User: The target is a short-chain dehydrogenase from the Terrabacteria group.

Target sequence: MKIAIITGGSRGLGKNMAMAIAAKGQDVILTYHNKKAEADEVVALIEQHGQKAVALQLDTSDIKSFAAFGEAVKETLKHTWNRNDFDFLINNAGFGIHAPLTETTEEQFDQLVTLRTP

Starting minibinder: GGDDEEEEEEEEKELIRLVVEAVENADDNEEPVHFKAPPSPAMLKFSRFMRRIQKEMKGKKRPKIIYASLSQ

Computed backbone of the complex, before any changes:
Amino acid sequence: MKIAIITGGSRGLGKNMAMAIAAKGQDVILTYHNKKAEADEVVALIEQHGQKAVALQLDTSDIKSFAAFGEAVKETLKHTWNRNDFDFLINNAGFGIHAPLTETTEEQFDQLVTLRTP
Amino acid sequence: GGDDEEEEEEEEKELIRLVVEAVENADDNEEPVHFKAPPSPAMLKFSRFMRRIQKEMKGKKRPKIIYASLSQ
Repeated sequence: MKIAIITGGSRGLGKNMAMAIAAKGQDVILTYHNKKAEADEVVALIEQHGQKAVALQLDTSDIKSFAAFGEAVKETLKHTWNRNDFDFLINNAGFGIHAPLTETTEEQFDQLVTLRTP
Repeated sequence: GGDDEEEEEEEEKELIRLVVEAVENADDNEEPVHFKAPPSPAMLKFSRFMRRIQKEMKGKKRPKIIYASLSQ
């Protein structure tokens, strides 16, 4: 059984990639930054298609958090799959650099992706 | 013009197709690949960290790294 880790897999392009990969018979670890409920919904959809999935928190903009994520991955691989490795990392550029959008008007997503990060 | 949403959906579908093909056709080439946009420095650092984690776990292979983004 092949296992793919997909960053930013709880919404948008990352969610659609996670779903497509699972539809081809792979198990998935997907990440989310803040919205666990969105990630749990994607996990449920993938499980409905007969694959295993786990959602893990990750902030790709904070290198100090990588160690905690790495430990969560190790524990997840052991507990869910009884494995010590995974096969693919799908690195979705939209994750850790997503949108510094104001909450007051929700029409404004256009500037965020370019200015919070590079 | 007014069909920008259809173009974005087609680009997304193409990117997803390329990623799925790369995953299904997992070859013996472990070199990372990118589709559309090149990886950012942050993505590179994260990928190196994840390969290190698998090495520390004594995984049998390095994971195949795929960078998938419609924009930088």

Expert: All structures and outcomes here are computed predictions, untested by experiment.

User: The first trial is K64->E/A68->Q. Binder K64, in the strand, pairs its backbone with target D87 and L89 and rests on F88. Binder A68, just beyond, touches target M17 and pairs with N91. Would this variant beat the starting design at binding?

Expert: Probably not; it is predicted to fall far short. The backbone pairing survives, but Q68 loses target M17. Glutamine may be too bulky there, or glutamate may sit poorly near target D87; the trial cannot separate them.

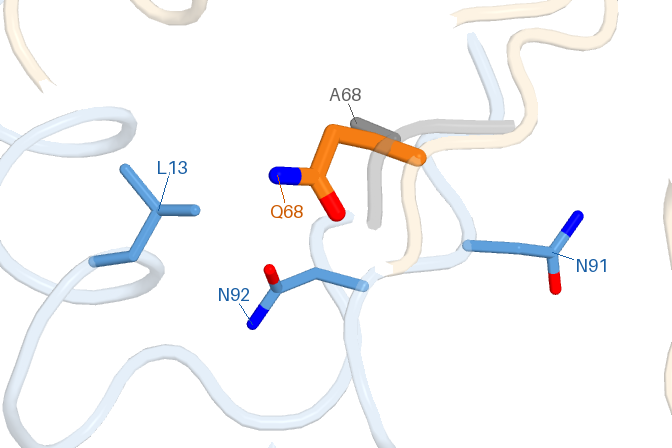
Close-up of A68->Q by target L13, N91 and N92, with the old side chain gray, the new one orange and target residues blue. Dashes in these pictures mark polar contacts in a single prediction; only those that persist from model to model count as bonds in the text.

User: Binder loop residue S69 rests against target A93. Is S69->N worth pursuing?

Expert: Yes, it is predicted to bind better, and it becomes the working design. N69 only grazes target N91, while binder L15 gains contact with target M17. The new side chain's contacts don't explain the gain.

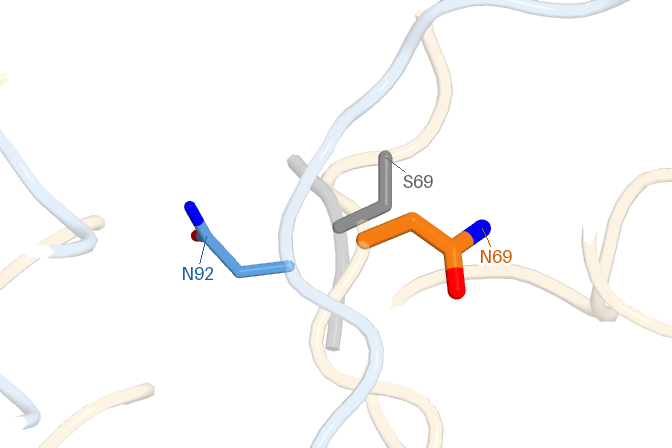
Close-up of S69->N by target N92.

User: Binder loop residue F35 has no stable contact, and A42, in the second helix, brushes target F95, G96 and L101. Is F35->L/A42->M a gain or a loss?

Expert: A predicted gain, and both changes join the working design. L35 still makes no lasting contact, while M42 nestles against target I63, F66 and F95, and binder N69 now pairs its backbone with target N91. Methionine plausibly fills a hydrophobic patch that alanine cannot reach, though neither change is tested alone.

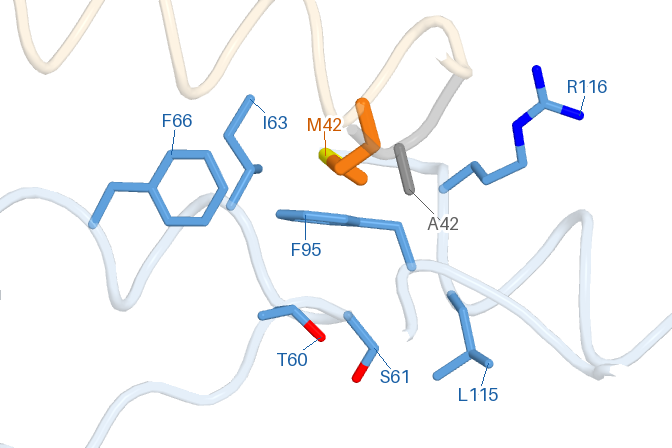
Close-up of A42->M by target I63, F66 and F95.

User: Binder E56, late in the second helix, forms a salt bridge with target K74. Does E56->S reduce affinity?

Expert: Yes, predicted affinity decreases, so E56 stays. Serine hydrogen-bonds to target K74 but lacks the complementary charge, a likely cost. Binder K58 also loses its backbone hydrogen bond to target N84.

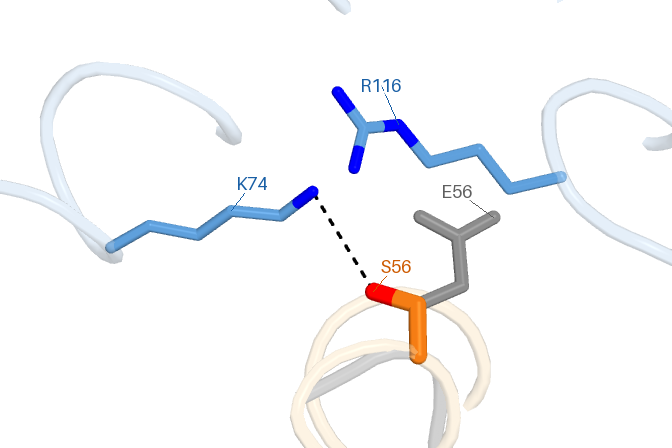
Close-up of E56->S by target K74 and R116.

User: Binder M43, in the second helix, lies against target N91 and F95, and loop residue K58 makes that bond to target N84. Would M43->Q/K58->N beat the working design?

Expert: Probably not; it is expected to fall short, so neither change is kept. Q43 retains target N91 but loses F95, and N58 lets go of target N84. Polar glutamine may suit the aromatic ring less well, but either change could be responsible.

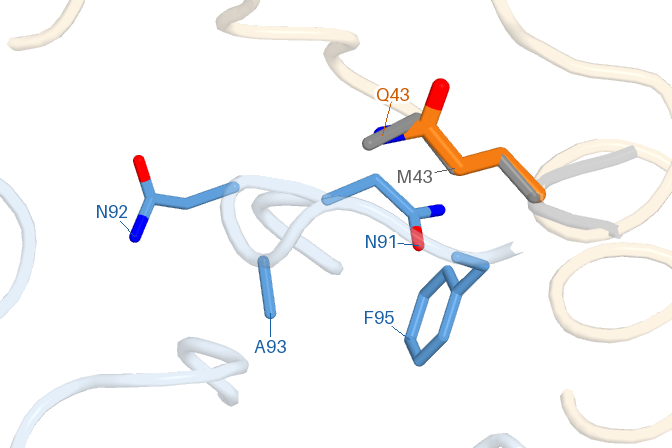
Close-up of M43->Q by target N91, A93 and F95.

User: In the second helix, binder I53 touches target G70 and K74, while M57 touches target K74, L77 and N84. Is I53->D/M57->K worth pursuing?

Expert: No, it is predicted to bind far worse. D53 forms a salt bridge with target K74, but binder E56 loses its own, K57 has no stable contact, and binder Q54 loses its hydrogen bond to target F86. Charges replacing both nonpolar side chains probably loosen this end of the helix.

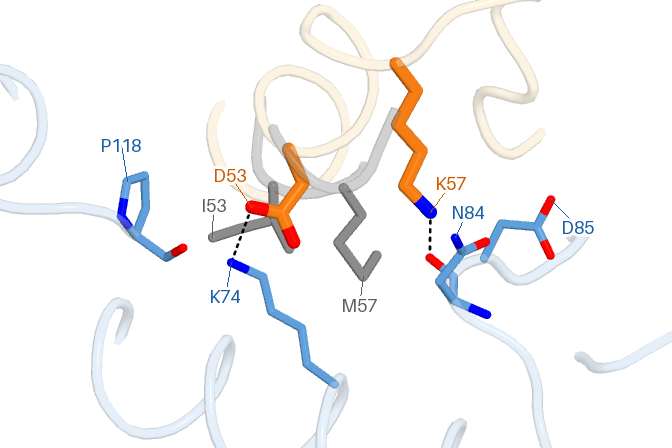
Close-up of I53->D/M57->K by target K74, N84 and D85.

User: Binder S47, midway along that helix, hydrogen-bonds to target N91, and P63, just before the strand, rests on target F86. Is S47->G/P63->S a gain or a loss?

Expert: A large predicted loss. S63 still touches target F86, but G47 has no hydroxyl for target N91, and binder K58 and N69 lose their backbone bonds to the target. Both changes also add flexibility, which could unsettle the helix and loop.

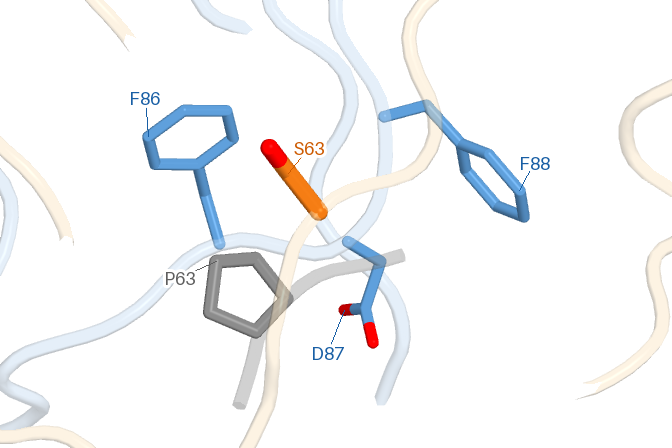
Close-up of P63->S by target F86, D87 and F88.

User: In the same helix, binder K45 skims target I63 and R52 has no stable contact. Does K45->A/R52->L reduce affinity?

Expert: No, predicted affinity is steady, and the working design stands. A45 meets target F109 and L52 meets target V113, but these peripheral contacts apparently add little.

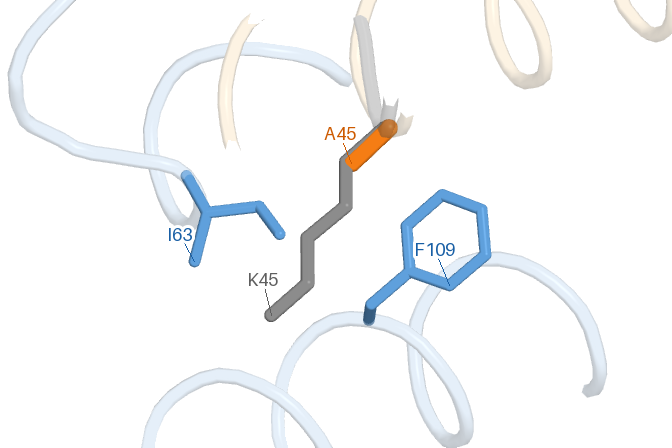
Close-up of K45->A by target I63 and F109.

User: Binder M42 sits against target I63, F66 and F95, and K64 pairs with target D87 and L89 and touches F88. Would M42->R/K64->R beat the working design?

Expert: Probably not; the prediction falls far short. R64 keeps the lysine's contacts, whereas R42 retains only target F95. A charge in that hydrophobic patch is a plausible cause, though the changes are not separated.

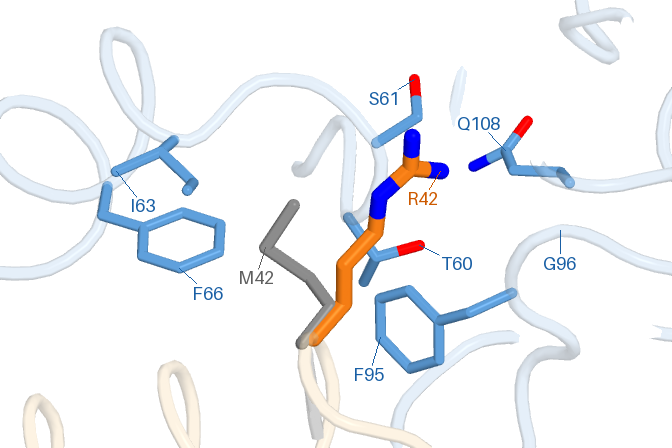
Close-up of M42->R by target I63, F66 and F95.

User: Binder strand residue I65 packs against target L89. Is I65->T worth pursuing?

Expert: No, it is predicted to bind far worse. Threonine only grazes target L89 and N91, and binder M43 and N69 lose their contacts with target N91. It is branched like isoleucine but smaller and polar, so hydrophobic bulk here probably helps seat the strand.

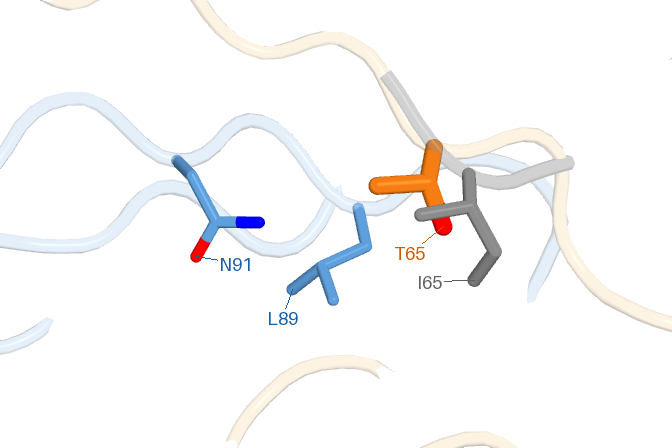
Close-up of I65->T by target L89 and N91.

User: Binder K58 bonds through its backbone to target N84, and P63 rests on target F86. Is K58->N/P63->S a gain or a loss?

Expert: A predicted loss. S63 spreads over target F86, D87 and F88, but N58 only brushes target N84, and binder Q54 loses its hold on target D85 and F86. The loop may shift unfavorably despite the added contacts.

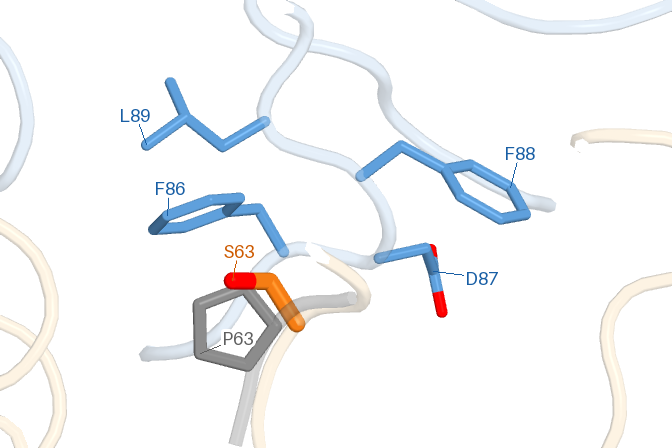
Close-up of P63->S by target F86, D87, F88 and L89.

User: Binder P41, early in the second helix, has no lasting target contact. Does P41->K reduce affinity?

Expert: No, predicted affinity holds steady, and P41 stays. Lysine finds no stable partner either, so the position seems peripheral. Binder E24 loses a salt bridge with target K24 at no evident cost.

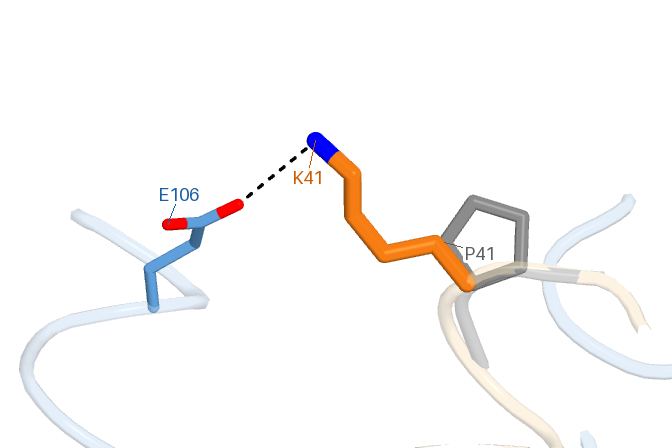
Close-up of P41->K by target E106.

User: Binder I16, in the first helix, lies against target L13 and N16, and E56 pairs with the charge of target K74. Would I16->T/E56->S beat the working design?

Expert: Probably not; it is expected to fall short. Both new side chains only skim those partners. E56->S is unfavorable by itself, so the cost of thinner packing at binder position 16 remains unclear.

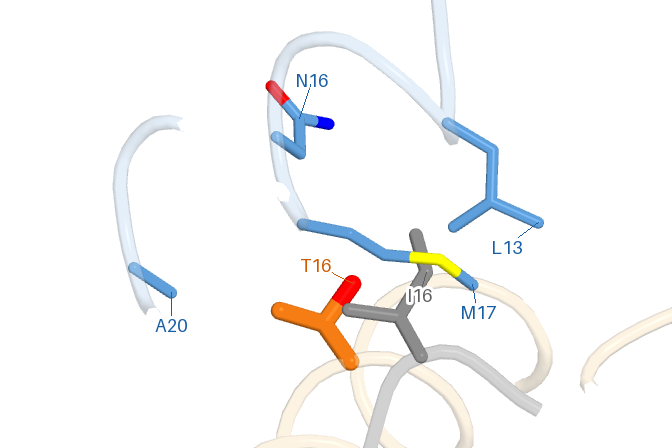
Close-up of I16->T by target L13, N16, M17 and A20.

User: Binder E56 and K58 hold target K74 and N84, respectively. Is E56->S/K58->N worth pursuing?

Expert: No, it is predicted to bind worse. S56 hydrogen-bonds to target K74, N58 hardly reaches target N84, and binder K60 loses its backbone bond to target D85. Again, a neutral hydrogen bond seems a poor replacement for the salt bridge.

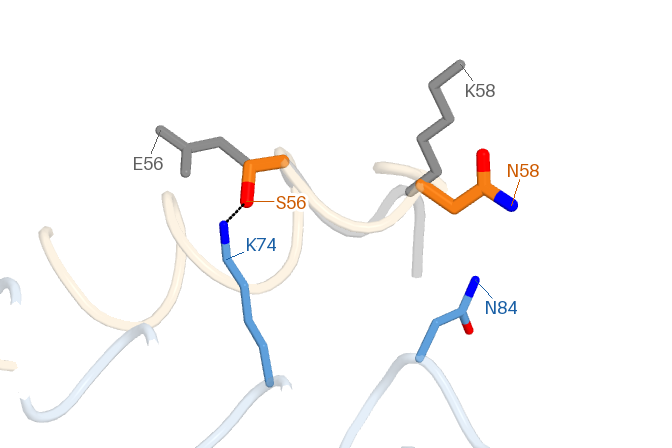
Close-up of E56->S/K58->N by target K74 and N84.

User: Binder F46, in the second helix, sits among target T7, L58, F66, F69, L89 and F95. Is F46->L a gain or a loss?

Expert: Seemingly neither; the prediction is a wash, and F46 stays. Leucine keeps only target L58 and F66. A smaller hydrophobic side chain apparently suffices in this pocket.

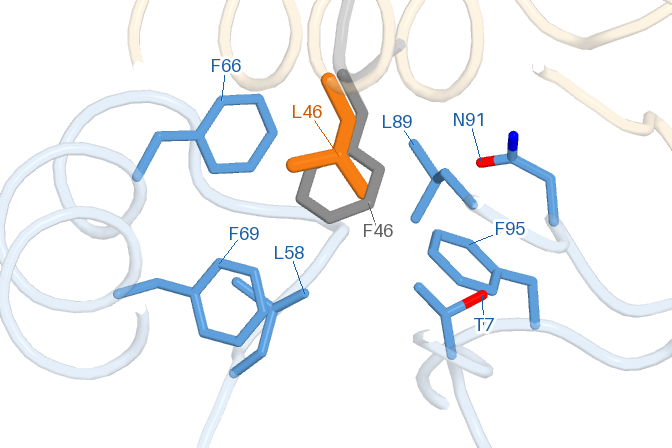
Close-up of F46->L by target L58, F66, F69, L89 and F95.

User: Binder I53 rests on target G70 and K74. Does I53->K reduce affinity?

Expert: No, predicted affinity is steady, and the change is not carried forward. Lysine still lies along target G70 and forms a salt bridge with target E71, perhaps offsetting the one binder E56 loses with target K74. This position can evidently tolerate a charge.

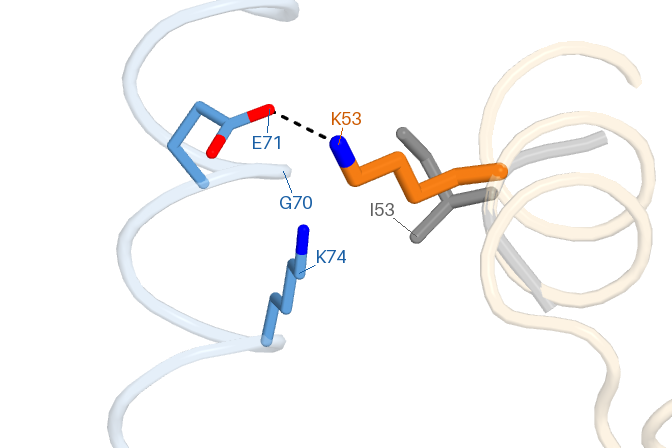
Close-up of I53->K by target G70, E71 and K74.

User: Binder K58 contacts target N84 through a backbone hydrogen bond. Would K58->L beat the working design?

Expert: Probably not; it is predicted to fall short. Leucine only brushes target N84, and the bond is gone, as it is with asparagine. Since the bond uses the backbone, lysine may help indirectly by favoring the loop's shape.

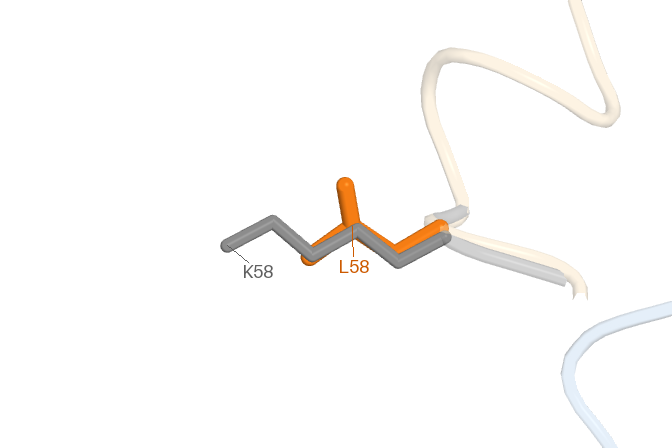
Close-up of K58->L, with no target residue near enough to draw.

User: Binder P41 has no stable contact and K45 skims target I63. Is P41->K/K45->A worth pursuing?

Expert: Not for binding, which is predicted to be unchanged. K41 finds no lasting partner and A45 still only skims target I63, consistent with both lying at the rim.

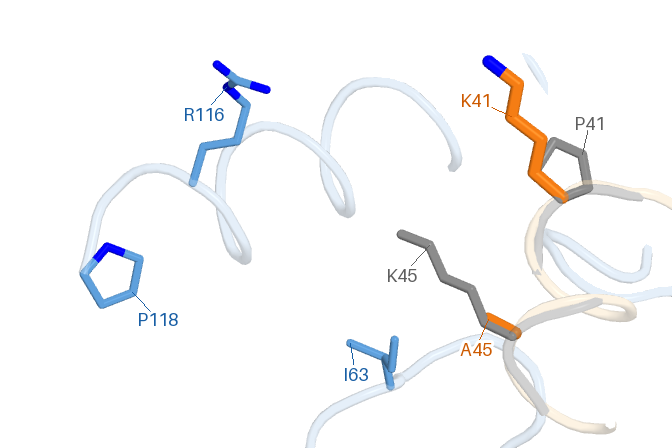
Close-up of P41->K/K45->A by target I63, R116 and P118.

User: Binder F46 fills the pocket around target F66 and L89. Q54, further along the helix, touches target D85 and F86 and hydrogen-bonds to the latter's backbone. Is F46->P/Q54->Y a gain or a loss?

Expert: A large predicted loss. The binder adopts a different pose, with neither new residue in stable contact. Proline probably disrupts the helix, and tyrosine may be too bulky for glutamine's site; their shares are unknown.

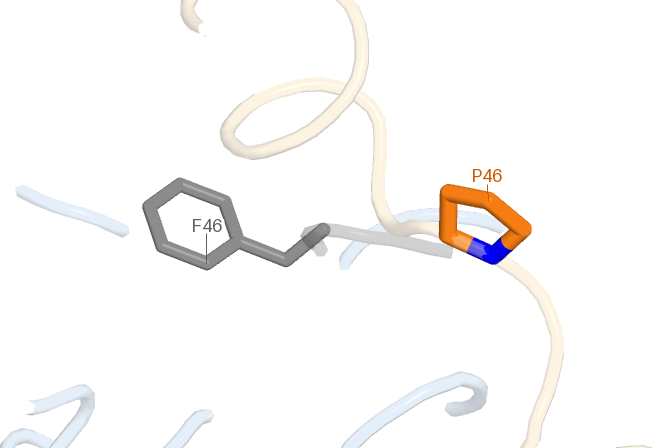
Close-up of F46->P, with the old binder laid onto the new pose and no target residue near enough to draw.

User: Which design is best overall, and what does this target want?

Expert: The working design carrying F35->L/A42->M/S69->N is predicted to bind best, improving on the start with a confidently modelled interface.

Final sequence: GGDDEEEEEEEEKELIRLVVEAVENADDNEEPVHLKAPPSPMMLKFSRFMRRIQKEMKGKKRPKIIYANLSQ

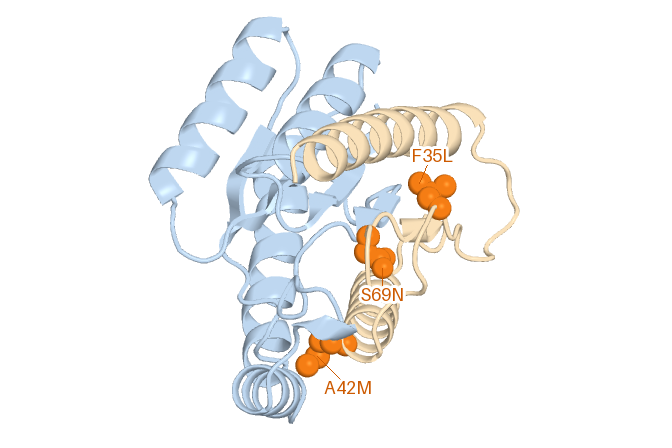
The final complex, with the target pale blue, the binder pale orange and the changed side chains as orange spheres.

The predictions favor a binder strand, around positions 64 to 69, whose backbone pairs with target D87, L89 and N91, with hydrophobic I65 against target L89. Beside it, the second helix should offer nonpolar side chains to the target surface around I63, F66, F69 and F95: methionine at binder positions 42 and 43, and phenylalanine or leucine at 46. Binder F49 and M50 extend this face, and the first helix covers target L13, M17 and A20, though their importance is not isolated.

At the edge, the predictions favor binder E56 opposite target K74, and K58 in the loop by target N84. Binder positions 41, 45 and 52 seem tolerant, and 53 accepts isoleucine or lysine. Binder S47, Q54, M57, P63, K64 and A68 are prudent to keep, although they are changed only in combinations.

The predictions argue against threonine at binder position 65, serine at 56 and leucine at 58. Less certainly, they also disfavor charges at 42 or 57, and glycine or proline in the middle of the second helix.